The target was the toxin co-regulated pilus biosynthesis Q family protein of Salmonella enterica, possibly just one domain of it: MSTPTPQLTGTPVKALSSGPEWKAAAGITLQESLTAWAEKADCPNGGHWIVIWQTPVDYLVEAPLTFRGSFESALDQVFDLYRPAEKRLYAEASRAQCLVSVTGRPVDR

The starting binder was a 113-residue nanobody (VHH): QVQLVESGGGLVQPGRSLRLSCAASGYVSIIGKRAWYRQAPGKQRELVASINSDGIPYYADSVKGRFTISRDNGKNTVYLQMNSLKPEDTAVYYCNVGIADYWGQGTQVTVSS

The predicted pose of the binder on its target:
Amino acid sequence: MSTPTPQLTGTPVKALSSGPEWKAAAGITLQESLTAWAEKADCPNGGHWIVIWQTPVDYLVEAPLTFRGSFESALDQVFDLYRPAEKRLYAEASRAQCLVSVTGRPVDR
Amino acid sequence: QVQLVESGGGLVQPGRSLRLSCAASGYVSIIGKRAWYRQAPGKQRELVASINSDGIPYYADSVKGRFTISRDNGKNTVYLQMNSLKPEDTAVYYCNVGIADYWGQGTQVTVSS
């Protein structure tokens, strides 16, 4: 893997900071954080997203987290961050139902 | 339920191009990063390219400048345009949806004189 190209210095380019911010406060669980995000996230099919937590696994956010982008991109980022956790979390989503289902197992192949 | 189906693989000469497609079957809400991985015989599966929900791509160094990932959200399909193919690109290519851990069955790409 080559080294990533650093951002320009001197006169900063703002194009990397696009879309809303999604913050998870230290001391709040991941489930609580994602539920709060969903309440503020417009769903393409109308209304707001709803998170359904279908696993006993949850994590306390140990330090403040900030992600940028659409709600869907923020979900990508947080699930990527927690991918190395001992009990991995997975998600499936339905834009038609505006529903994100969080599980402790991948869908069987 | 959800099935990812890759297509577009084949046997080609070095320097030629192929375009892989990964379509999701059924009623599928494809949320999350889509990715292409590849696995050559005797090697570990490696990430080739990914594209997040906002359309921002990532590429492994070995394919930068030659491969382009794109997605068509209306068709729940992701593409990998592979130009200037090399024998080292020979592998089974798999598509993946990261947050759900869905995998396709793979499509063979063989680059040989």

The site combined a helical face of the target (Glu72 to Arg83), a strand (Tyr90 to Ser94) and nearby loop residues, including Ser70, Arg95 and Val107. The nanobody's CDR2 met the helix, CDR3 ran along the strand, and CDR1 touched both. Numbering is sequential along each chain, not by an antibody scheme, and all substitutions were in the nanobody. Every structure and binding outcome here came from computer prediction, not from measurement.

## Round 1

p.Ser29Gly + p.Ile30Thr changed two CDR1 residues. Ser29 had grazed target Ala93, Ser94 and Arg95, and Ile30 only Arg95. The predicted effect was negative, with no reliable placement of the nanobody. Such light contacts hardly explain that, though extra flexibility or lost hydrophobic bulk may have unsettled the loop.

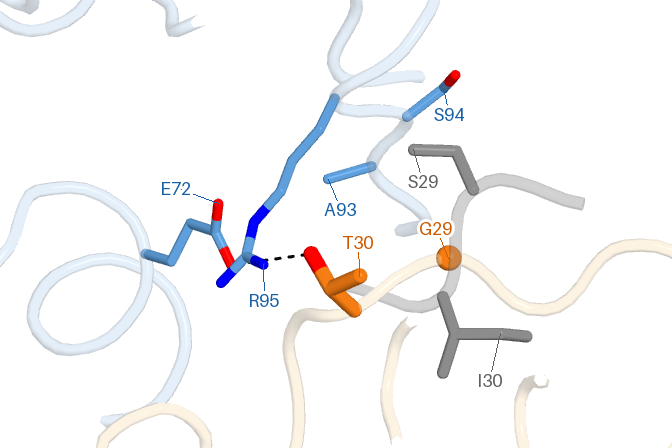
p.Ser29Gly + p.Ile30Thr near Ala93, Ser94 and Arg95, with old side chains gray, new ones orange and target residues blue. Each close-up shows one of several predicted models, with close polar atoms joined by dashes; some don't hold up in repeat predictions, and the text doesn't count them.

## Round 2

In p.Tyr27Asn + p.Lys33Met, also in CDR1, Tyr27 had only brushed target Ser94. Lys33 had packed against target Asp76, hydrogen-bonded to it through its backbone, and formed a salt bridge with Asp80. The pair had a strongly negative predicted effect, leaving the binding mode uncertain. Removing a positive charge beside two aspartates was the likelier cause, although it was not tested alone.

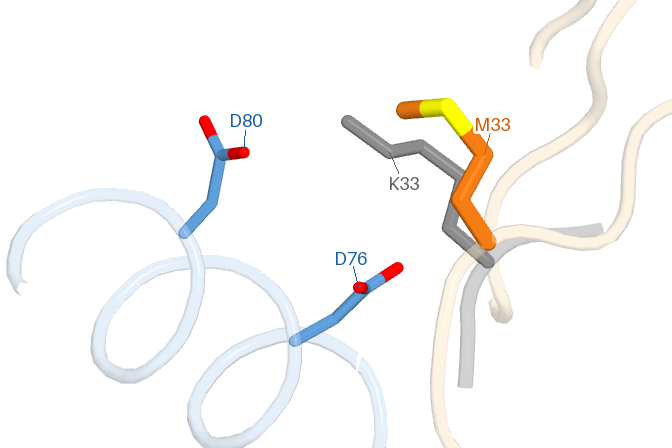
p.Lys33Met with target Asp76 and Asp80.

## Round 3

p.Asn52Met + p.Asp54Asn altered CDR2. Asn52 had lightly touched target Ser73 and Asp76, while Asp54 hydrogen-bonded to Ser73 and to both the side chain and backbone of Ser70. The predicted effect was strongly negative, and no convincing complex emerged. Asparagine is a weaker acceptor than aspartate, and methionine lacks a polar amide, so either could have disrupted this network.

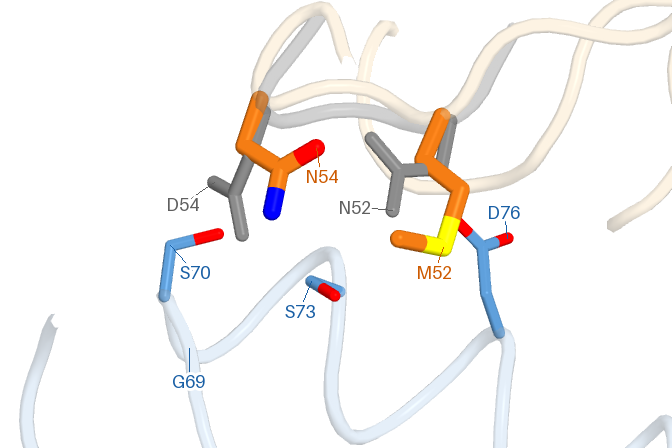
p.Asn52Met + p.Asp54Asn, overlaid on the earlier pose, near target Ser70, Ser73 and Asp76.

## Round 4

p.Ile30Asn + p.Gly32Gln replaced CDR1 residues that had made only glancing contact, with target Arg95 and Asp76 respectively. Together they were strongly negative in the prediction, which settled on no dependable pose. Position 32 may have lacked room for a side chain, but losing Ile30 could also have mattered.

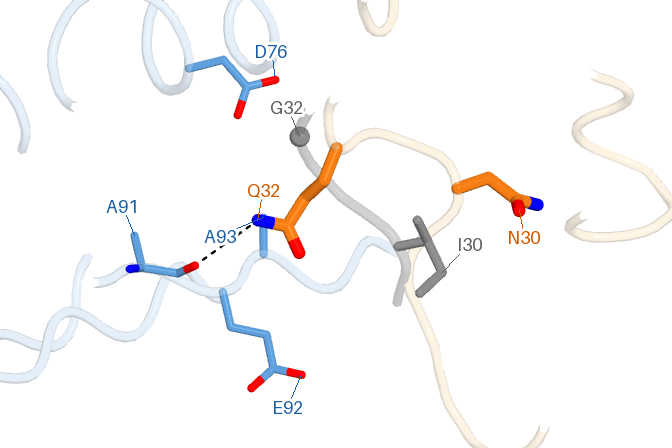
p.Ile30Asn + p.Gly32Gln near target Asp76, Ala91, Glu92 and Ala93.

## Round 5

Next came p.Ser53Asp + p.Ile99Val. Ser53 in CDR2 had rested on target Glu72 and hydrogen-bonded to Asp76. Ile99 in CDR3 had packed against target Phe79 and Ala91, pairing backbones with the latter. A large negative effect was predicted, without a credible docking position. Aspartate would probably be repelled by the two acids, and valine would fill less of the hydrophobic patch.

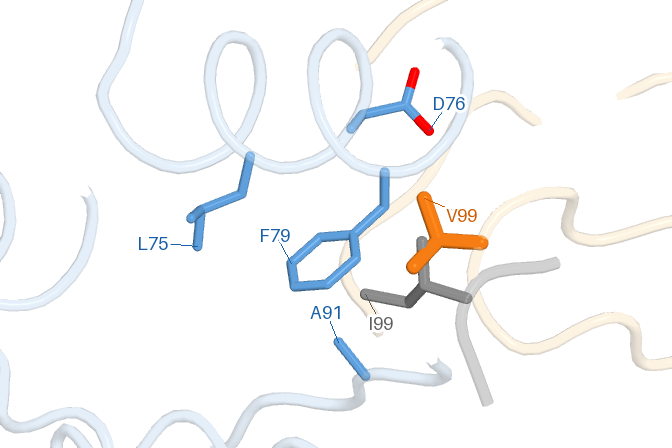
p.Ile99Val with target Leu75, Phe79 and Ala91.

## Round 6

p.Ser53Tyr + p.Tyr102Asp revisited the serine beside target Glu72 and Asp76. Tyr102 in CDR3 had hydrogen-bonded to target Glu92 and leaned on Val107. The predicted effect was heavily negative, and the nanobody's position became unclear. Tyrosine may have been too bulky against the helix, while Asp102 would have brought like charges together near Glu92.

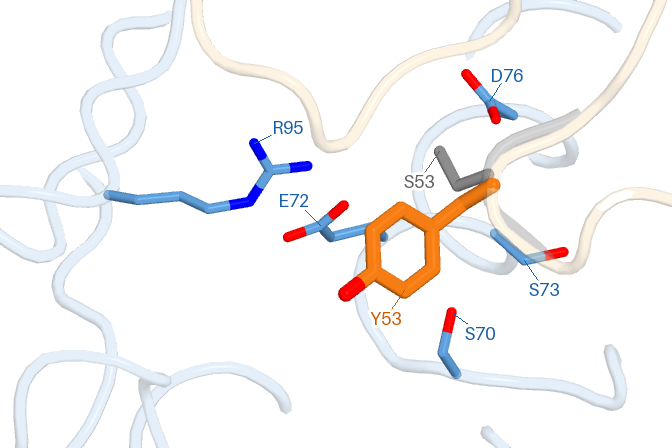
p.Ser53Tyr, overlaid on the earlier pose, near target Glu72, Ser73 and Asp76.

## Round 7

p.Ser29Val + p.Tyr102Pro exchanged the serine skimming target Ala93 to Arg95 and the tyrosine contacting target Glu92 and Val107. The prediction turned sharply negative and offered no trustworthy interface. Proline could supply neither tyrosine's hydroxyl nor its aromatic surface, a plausible cause, though valine's share was unknown.

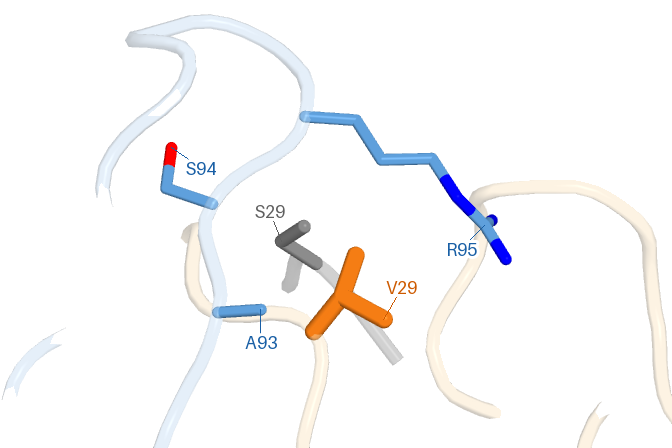
p.Ser29Val beside target Ala93, Ser94 and Arg95.

## Round 8

p.Ser29Asp was tried alone, at the same lightly engaged position beside target Ala93, Ser94 and Arg95. Its predicted effect was positive, and it became the current lead. Asp29 packed against target Arg95, formed a salt bridge with it and hydrogen-bonded to its backbone. Nanobody Asp101 also gained packing on target Arg88. The likely benefit was a complementary charge, which serine, glycine and valine could not offer.

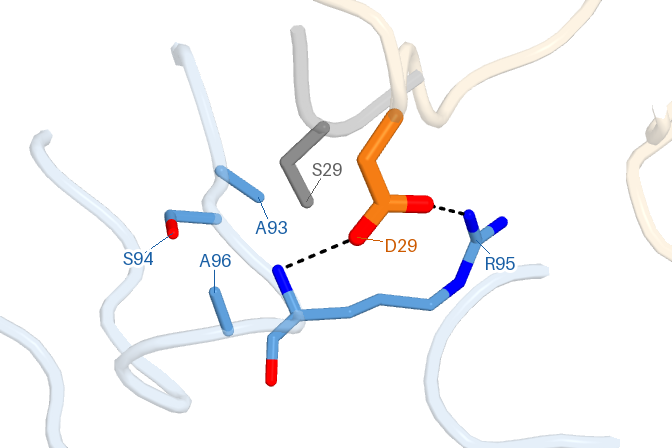
p.Ser29Asp with target Ala93, Ser94, Arg95 and Ala96.

## Round 9

p.Ala100Pro targeted a CDR3 residue that had shared a backbone hydrogen bond with target Ala91. The predicted effect was roughly neutral, so the current lead stayed. Proline, which has no backbone NH, lost that bond and only grazed target Ala91, Glu92 and Val107.

Elsewhere, nanobody Ser53 traded its contacts with target Glu72 and Asp76 for a bond to the Ser73 backbone, and Gly98 let go of target Arg88. Nanobody Ile30 gained a backbone bond to target Arg95, and Lys33 a salt bridge with target Asp76. Gains and losses apparently balanced.

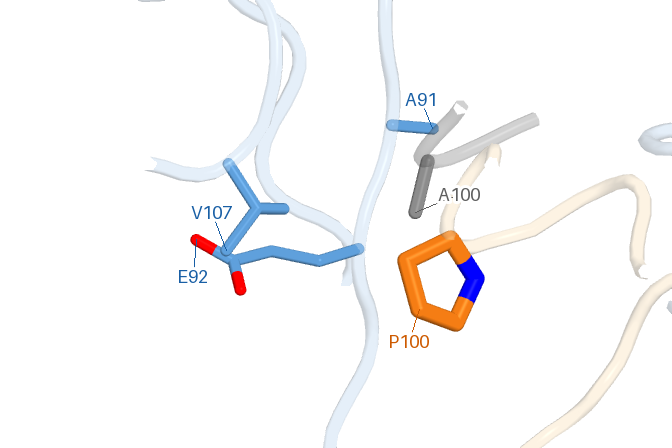
p.Ala100Pro near target Ala91, Glu92 and Val107.

## Round 10

p.Tyr59His + p.Asp101Trp combined a CDR2 position that had no persistent target contact with one in CDR3. Asp101 had packed against target Arg88, Tyr90 and Pro106, forming a salt bridge with Arg88. The pair came out positive in the prediction and took over as the current lead.

Trp101 lay against target Arg83 and Tyr90, and the backbone bond from nanobody Gly98 moved from target Arg88 to Arg83. His59 still made no lasting contact. A broad indole ring suits arginine and aromatic neighbours and may have outweighed the lost salt bridge, but the substitutions were not separated.

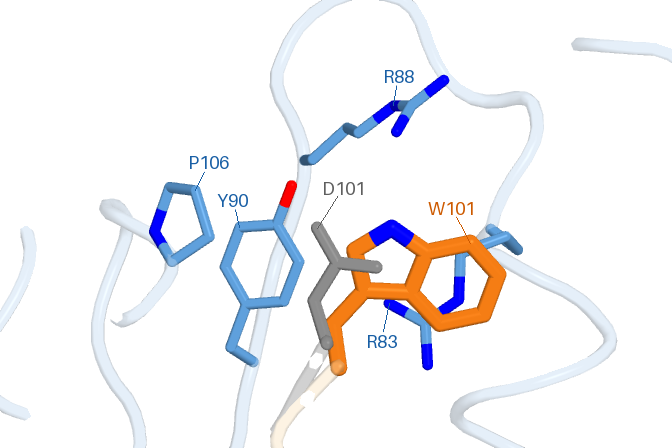
p.Asp101Trp among target Arg83, Arg88, Tyr90 and Pro106.

## Round 11

p.Asn52Leu changed only the asparagine that had brushed target Ser73 and Asp76. The predicted effect was strongly negative. Leucine kept those faint contacts, but nanobody Asp54 lost both hydrogen bonds to target Ser70. Asn52 probably helped position its neighbour, a job that hydrophobic leucine, and perhaps methionine earlier, could not do.

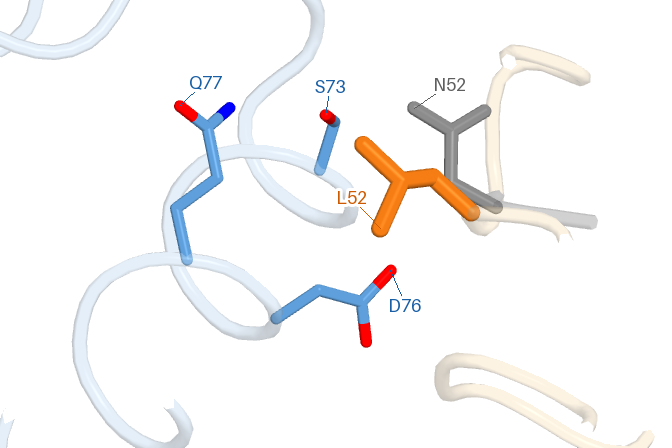
p.Asn52Leu near target Ser73, Asp76 and Gln77.

## Round 12

p.Gly32Asn added a side chain where glycine had just reached target Asp76. This alone produced a large negative predicted effect and no well-defined complex. Together with the glutamine variant, it suggested that the position needed glycine's small size or unusual backbone freedom.

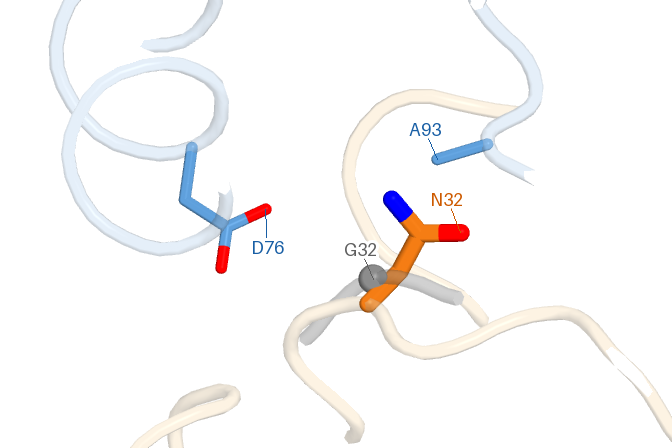
p.Gly32Asn near target Asp76 and Ala93.

## Round 13

In p.Ile31Val + p.Ala100Ser, Ile31 of CDR1 had packed against target Glu72, Ala93 and Arg95, and Ala100 had paired backbones with target Ala91. The predicted effect was positive, making this the current lead. Both new residues kept those contacts, but the pose shifted and nanobody Ile30 gained a backbone hydrogen bond to target Arg95. The smaller valine may have let CDR1 settle differently, though serine could equally have contributed.

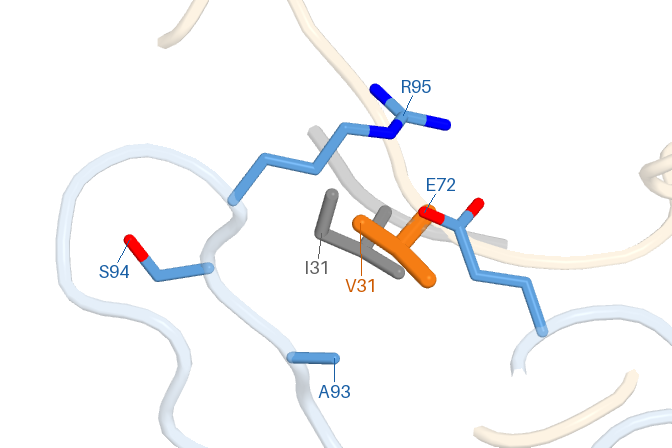
p.Ile31Val with target Glu72, Ala93, Ser94 and Arg95.

## Round 14

p.Asp54His replaced the carboxylate that had hydrogen-bonded to target Ser70 and Ser73. The result was a strongly negative predicted effect, with the pose left in doubt. A bulkier, largely uncharged ring probably could not accept the same cluster of hydrogen bonds.

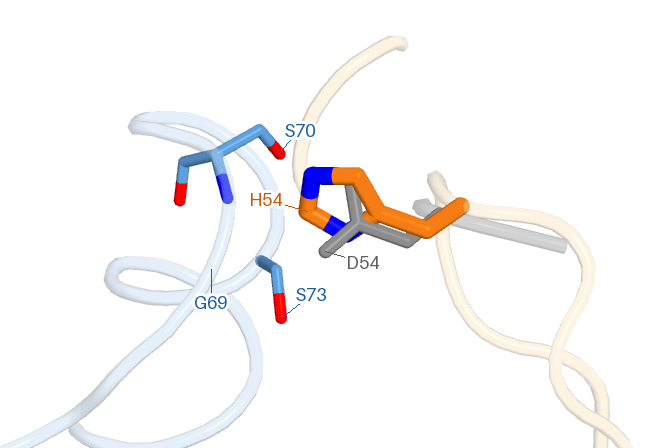
p.Asp54His, overlaid on the earlier pose, near target Gly69, Ser70 and Ser73.

## Round 15

p.Asp54Glu + p.Ser100Asn lengthened both the acid bound to target Ser70 and Ser73 and the residue pairing backbones with target Ala91. The predicted effect was deeply negative, and no reliable arrangement was found. Glutamate kept the charge, so reach may have mattered too, although Asn100 could have been responsible.

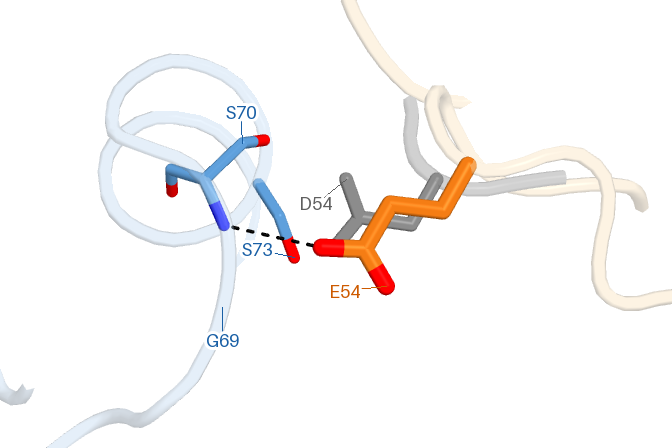
p.Asp54Glu near target Gly69, Ser70 and Ser73.

## Round 16

p.His59Tyr + p.Ile99Thr restored tyrosine at a position without steady contact and replaced Ile99, which had packed against target Leu75, Phe79 and Ala91 and paired backbones with Ala91. The prediction was strongly negative and gave no convincing pose. Since earlier leads had carried Tyr59, suspicion fell on threonine, which was smaller than isoleucine, as valine had been, and polar as well.

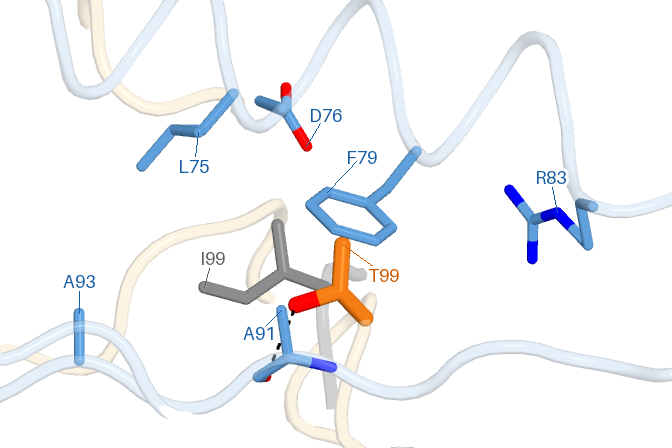
p.Ile99Thr near target Leu75, Phe79 and Ala91.

## What this target wants

The best design came from round 13 and carried p.Ser29Asp + p.Ile31Val + p.Tyr59His + p.Ala100Ser + p.Asp101Trp. Its predicted binding was far better than the start's, with a confidently modelled interface.

Its sequence was: QVQLVESGGGLVQPGRSLRLSCAASGYVDIVGKRAWYRQAPGKQRELVASINSDGIPYHADSVKGRFTISRDNGKNTVYLQMNSLKPEDTAVYYCNVGISWYWGQGTQVTVSS

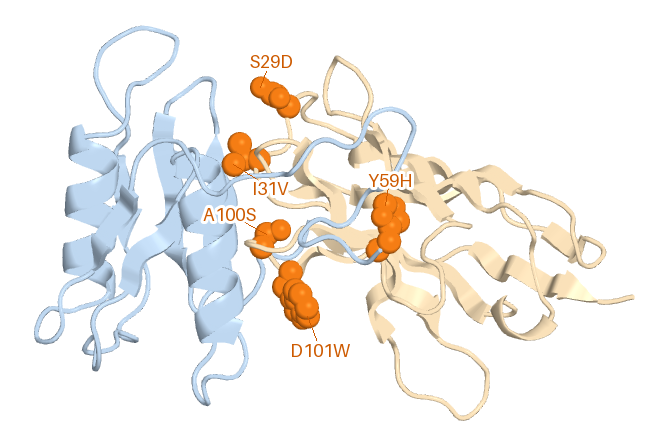
The whole final complex, with the target pale blue, the nanobody pale orange and side chains that differ from the start as orange spheres.

In CDR1, the predictions favored an acid at 29 for target Arg95, a compact hydrophobic residue at 31, glycine at 32, and lysine at 33 facing target Asp76 and Asp80. In CDR2, they favored small, polar Ser53 against the acidic helix and Asp54 for target Ser70 and Ser73, apparently supported by Asn52.

In CDR3, they favored Ile99 on the patch formed by target Leu75, Phe79 and Ala91, and a small residue at 100 alongside the strand, where proline was also tolerated. Aromatic side chains suited 101, against target Arg83 and Tyr90, and 102, against target Glu92 and Val107.

The clearest things to avoid, each modelled alone, were asparagine at 32, leucine at 52 and histidine at 54. On the weaker evidence of paired substitutions, the predictions also discouraged a polar residue at 30, loss of charge at 33, acid or bulk at 53, other replacements at 54, a smaller residue at 99 and removal of Tyr102.